# Binder substitutions against carbon monoxide dehydrogenase subunit G

The target is carbon monoxide dehydrogenase subunit G from Micrococcaceae.

Target sequence: MPVVEESVVIPRPPQEVFDLLSNFDNVAVYDSSVTSSEQVGEGPTKVGTRGRGTSKVMGRHFDWTVEVTEFDPPRRMVSRSVEGKLDFTLTFTLEPADGGTRVTQRIDAASGLGGIFGKLADPLVERAQGRTVRANLETLAEWMAEHPQP

Starting binder: SRERERLIERLVDRAVENYKRKRPDSKISRERLREIYRKALRRLAEKLSEENAERFHERVLKKALEIFAFRAGKALREGGVEALYEFVEDFLQ

All structures and binding outcomes here are computed predictions rather than measurements.

## The target's helical face

Binder R14 hydrogen-bonds to target H147, and binder Q93 grazes target K56 and H61. Is R14E+Q93N a downgrade from its parent, the best design so far?

Yes, a predicted downgrade, with no reliable pose. Glutamate may forfeit the bond and sit poorly near an acidic helix, though either substitution could contribute.

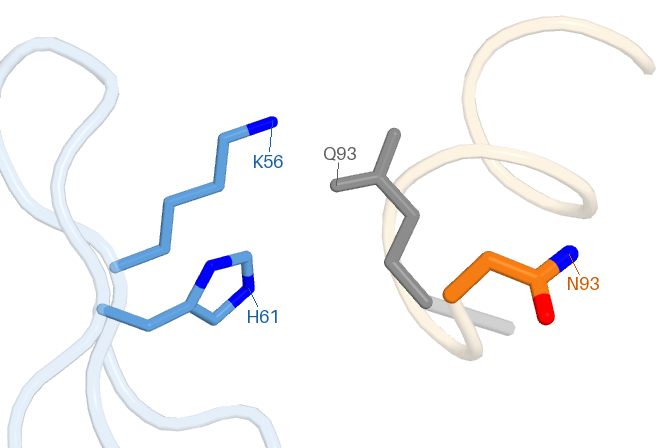
Q93N is laid onto the parent's pose near target K56 and H61, with the old side chain gray, the new one orange and target residues blue. In every panel, a dashed line is a polar contact in that particular model; the text follows the consensus of the predictions, so the two can differ.

Binder N18 hydrogen-bonds to target E146, K22 forms a salt bridge with target E142, and Q93 is peripheral. Does N18R+K22H+Q93W gain or lose affinity?

It is predicted to lose a great deal, and its placement is uncertain. Histidine, mostly uncharged, is probably a poor substitute for lysine opposite a glutamate.

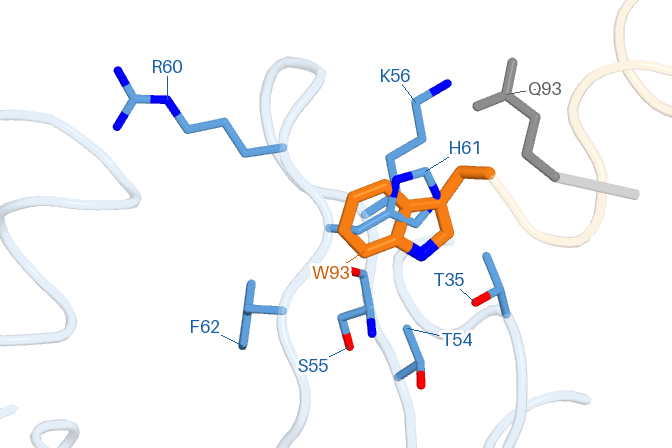
Q93W is laid onto the parent's pose near target T54, K56 and H61.

Binder V60 brushes target E38, while R77 pairs with target E142. Where does V60I+R77Q stand relative to the parent?

Far behind in predicted binding, without a dependable pose. Glutamine cannot keep the salt bridge, although the larger isoleucine may also matter.

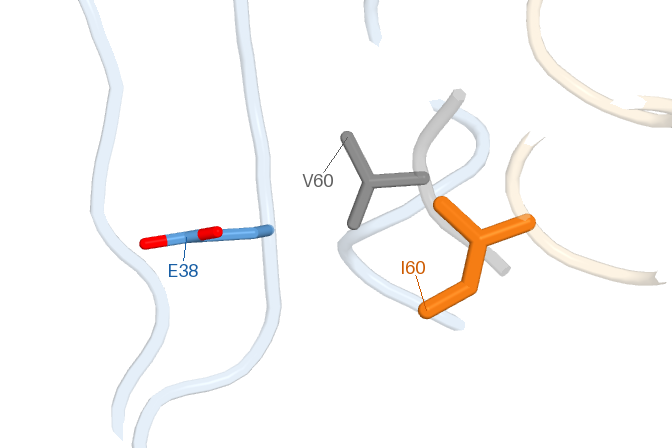
V60I is shown beside target E38.

Binder K63 hydrogen-bonds to target N26, E66 skims target W143, and F70 lies against target T139, E142, W143 and E146. Should K63Y+E66D+F70Q count as a downgrade?

Yes, a large one in the model, which cannot place it confidently. Swapping a broad aromatic ring for a polar amide is a plausible cause, but is not tested alone.

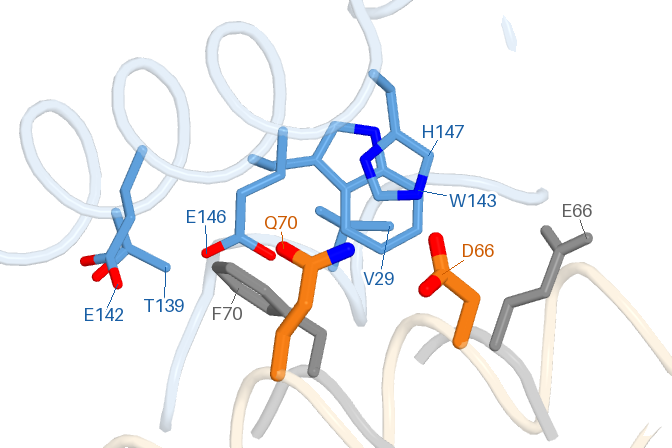
F70Q and E66D are laid onto the parent's pose near target T139, E142, W143 and E146.

Binder R59 pairs with target D25, and I67 rests on target A28 and V29. Binder R71 bonds to the target's A28 backbone and leans on S32. Does R59P+I67N+R71K gain or lose affinity?

Expected affinity falls sharply, and no clear pose emerges. Proline may disturb helix 3, asparagine suits a nonpolar patch poorly, and lysine offers fewer hydrogen bonds than arginine.

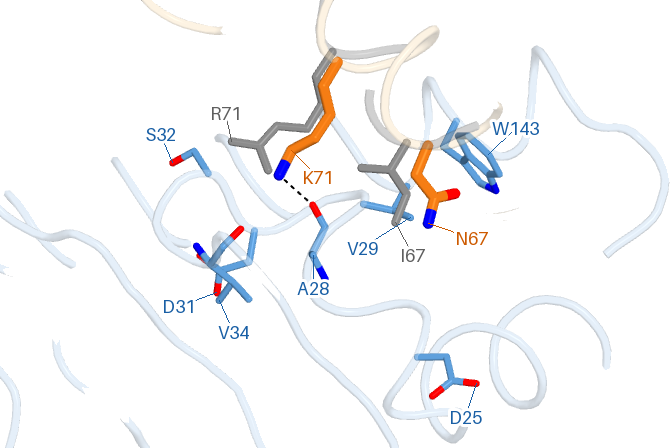
R71K and I67N are shown near target A28, V29 and S32.

## Target T35 and the binder's periphery

Binder I36 and A64 have no lasting target contact, and F91 just reaches target T35. Where does I36L+A64S+F91W stand?

Far ahead in predicted binding, and it becomes the parent. W91 packs against target T35, and binder K63 now also rests on target D25. The larger ring probably covers T35 better, but L36 and S64, still without steady contacts, may share the credit.

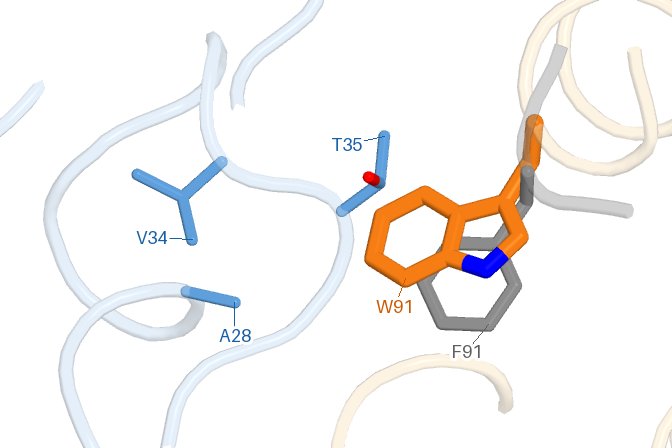
F91W is shown with target A28, V34 and T35.

The binder's own D25 sits in a loop without steady target contact, and Q93 grazes target K56 and H61. Is D25R+Q93N a downgrade?

No, a predicted upgrade, and both substitutions carry forward. The contacts are unchanged and do not explain it, though added positive charge might suit this acidic target. Since Q93N also appears in the first candidate, R14E looks the likelier cause of that setback.

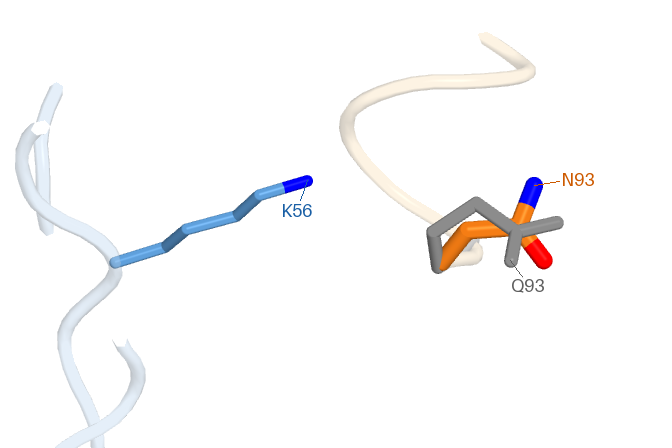
Q93N is shown beside target K56.

Neither binder E54, in a loop, nor K62, in helix 3, keeps in contact with the target. Does E54P+K62E gain or lose affinity?

It loses heavily in the prediction. The new residues make no steady contact either, so the cause is unclear. Proline could constrain the loop, or the charge reversal could unsettle the helix.

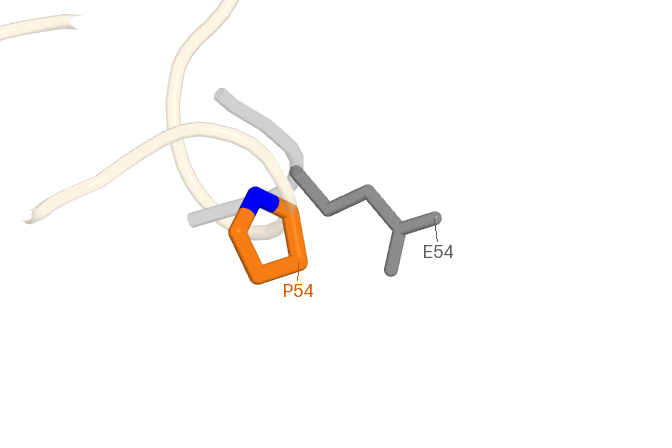
E54P is shown with the parent laid onto the new pose and no target residue close enough to draw.

## Binder helices 1 and 3

Binder R14 bonds to target H147, and K22 now pairs with target E146. Binder R71 bonds to the backbone of target A28 and V29 and lies against S32. Where does R14L+K22Y+R71M stand?

Far behind in modelled binding, with no trustworthy pose. All three substitutions remove positive charge, and neither leucine nor methionine can donate side-chain hydrogen bonds, so several polar links probably go at once.

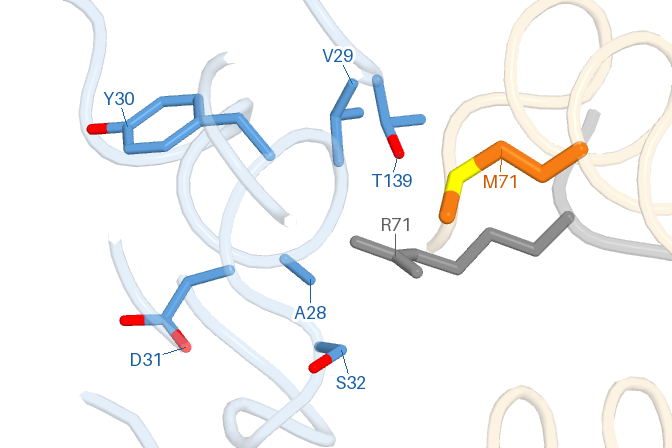
R71M is shown near target A28, V29 and S32.

Binder N18 bonds to and packs against target E146, while R71 holds the target's A28 and V29 backbone. Is N18H+R71T a downgrade?

Yes, a steep predicted one. H18 keeps the packing but not the bond, T71 loses contact, and binder R77 switches from target E146 to E142. Candidates with lysine, methionine or threonine at 71 all fall back, suggesting that arginine's reach and hydrogen bonding both matter, though none changes it alone.

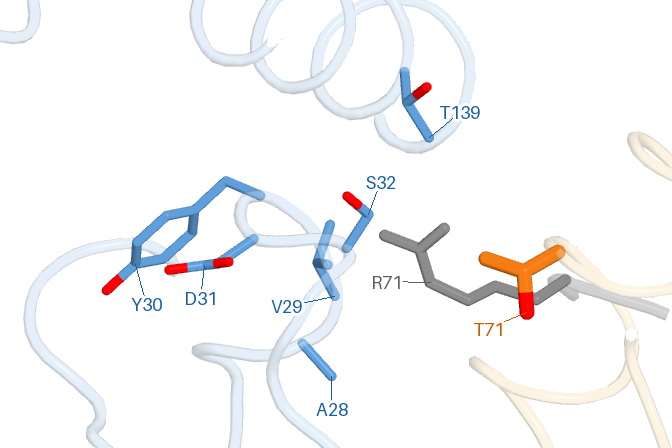
R71T is shown near target A28, V29 and S32.

Binder R21 only brushes target E146, whereas F70 covers target T139, E142, W143 and E146. Does R21K+F70I gain or lose affinity?

Predicted affinity drops greatly, and the pose is unresolved. R21K is conservative and peripheral, so F70I is the stronger suspect. Hydrophobicity alone may not replace a flat ring.

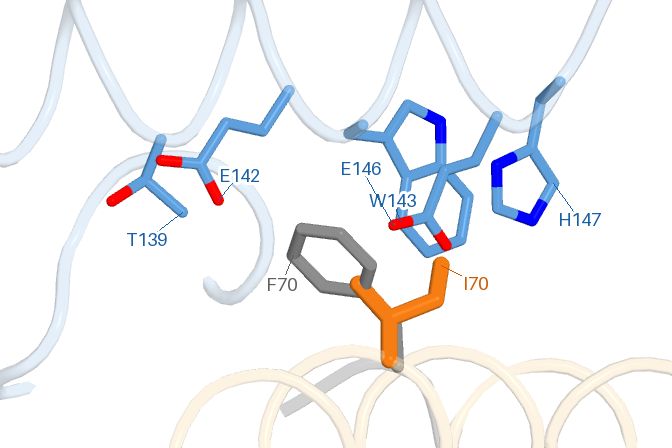
F70I is laid onto the parent's pose near target T139, E142, W143 and E146.

Binder V60 now packs against target E38, and E78 lies close to the like-charged target E142. Where does V60Y+E78D stand?

Behind the parent in predicted binding. Neither new residue holds a contact. Binder R59 loses target D25, I67 loses W143, and R71 loses its bond to V29. Tyrosine may be too bulky here, outweighing any relief from repulsion.

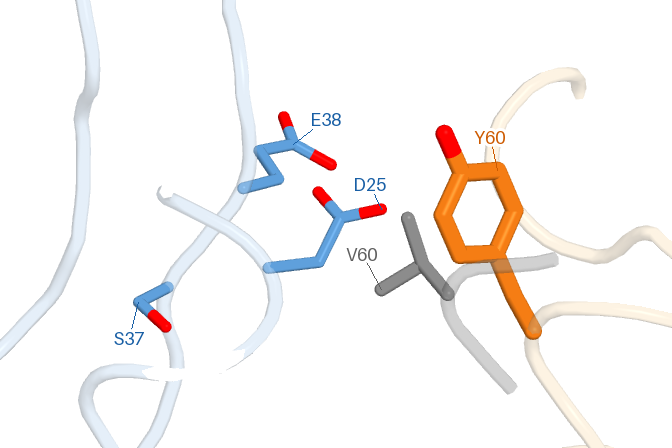
V60Y is shown near target D25, S37 and E38.

Binder R14 bonds to target H147, and R59 forms a salt bridge with target D25. Should R14L+R59N count as a downgrade?

Yes, a large computed one. Both positions lose contact, and binder V60, K63 and R71 give up interactions too. New salt bridges from binder K22 and R77 to target E142 do not compensate. The two arginines probably secure opposite ends of the interface.

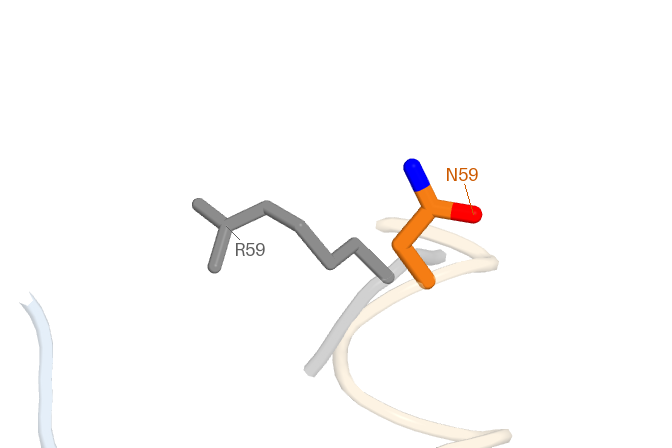
R59N is shown with the parent laid onto the new pose and no target residue close enough to draw.

Binder N18 bonds to target E146, K74 pairs with target E142, and E78 sits near that same glutamate. Does N18M+K74R+E78L gain or lose affinity?

It is expected to lose much of it. R74 keeps the salt bridge and adds a bond to target T139, but M18 only grazes target H147 and L78 makes no steady contact. The pose shifts, breaking contacts with target D25, N26 and E38, which seems to cost more than the local gain returns.

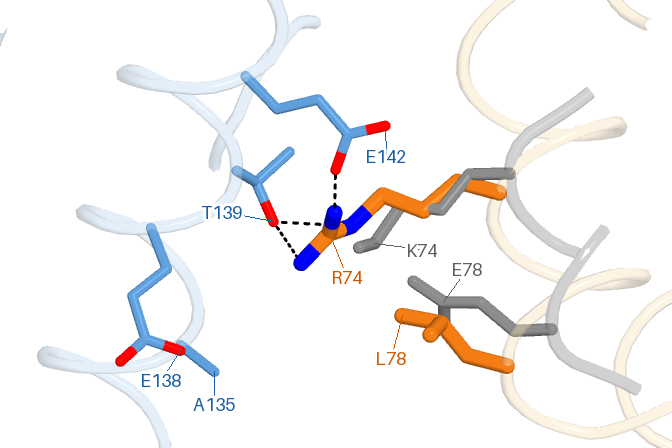
K74R and E78L are shown near target E138, T139 and E142.

Binder I67 rests on target A28, V29 and W143, next to F70 on the target's T139 to E146 stretch. Where does I67E+F70W stand?

Far behind by prediction, and with no convincing pose. Glutamate would put a charge on a nonpolar patch, and tryptophan may not fit the phenylalanine site. Either could be enough.

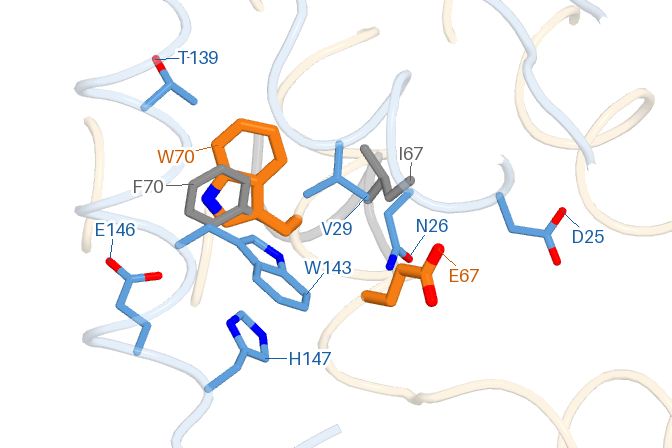
F70W and I67E are shown near target V29, T139, W143 and E146.

## The target's strands

Binder V60 packs against target E38, E66 skims target W143, and N93 grazes target K56 and H61. Is V60M+E66D+N93V a downgrade?

Yes, a large predicted downgrade. M60 and V93 make no steady contact, D66 brushes target H147, and the shifted binder loses links to target D25 and N26. Isoleucine, tyrosine and methionine at 60 all accompany losses, hinting at limited room, though each comes with other changes.

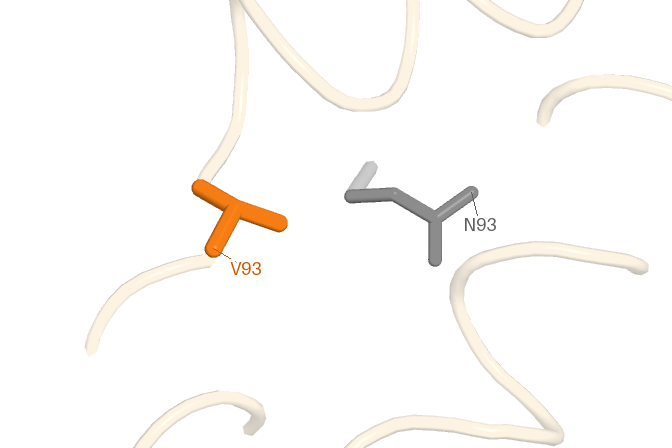
N93V is shown with the parent laid onto the new pose and no target residue close enough to draw.

Binder L44, E51 and N52, all in helix 2, have no lasting target contact. Does L44A+E51L+N52Q gain or lose affinity?

It gains predicted affinity and is kept. L51 packs against target H61, and Q52 reaches and hydrogen-bonds to target S36, while A44 stays out of contact. Binder R55 engages target R52, and binder F56 settles on target E38 and R52. This wider hold on the strands probably outweighs losing binder N18's packing on target E146 and binder D90's salt bridge with target K56.

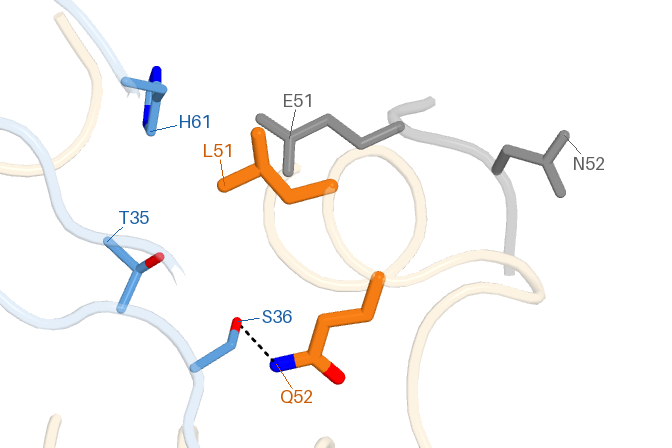
N52Q and E51L are shown near target T35, S36 and H61, with the parent laid onto the new pose.

## What the target wants from a binder

The best design carries D25R+I36L+L44A+E51L+N52Q+A64S+F91W+Q93N. It is predicted to bind far better than the start, with a confidently modelled interface.

Final binder: SRERERLIERLVDRAVENYKRKRPRSKISRERLRELYRKALRRAAEKLSELQAERFHERVLKKSLEIFAFRAGKALREGGVEALYEFVEDWLN

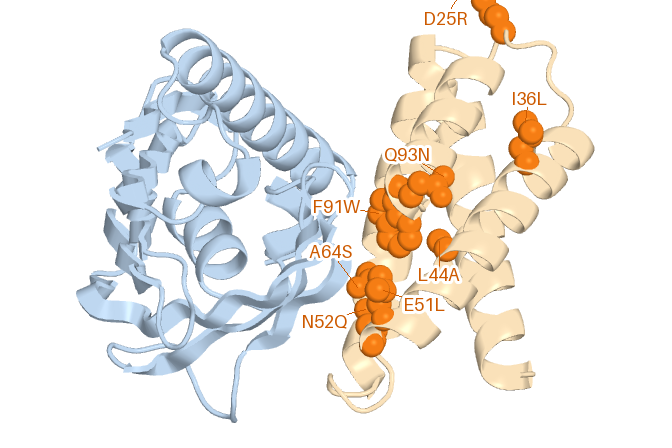
The final complex shows the target in pale blue, the binder in pale orange and the side chains that differ from the start as orange spheres.

The predictions favor keeping the center of binder helix 3: nonpolar I67 on target A28, V29 and W143, aromatic F70 against target T139 to E146, and R71 bonding to the target's backbone. Around it they favor long, positive side chains, with binder K22, K74 and R77 facing target E142 and E146, R59 and K63 facing target D25 and N26, and R14 reaching target H147.

On the strands, they favor a large ring at binder 91 over target T35, a nonpolar residue at 51 against target H61, and hydrogen-bonding side chains at 52 and 64, which in the final model meet target S36 and the T35 backbone. Binder F56 and a compact V60 cover target S36 and E38, while binder R55 pairs with target D63.

The predictions disfavor removing positive charges at the interface, making position 67 polar, replacing F70 or R71, enlarging V60, and placing proline in or just before helix 3. Because every candidate combines substitutions, each of these single-position preferences remains an inference.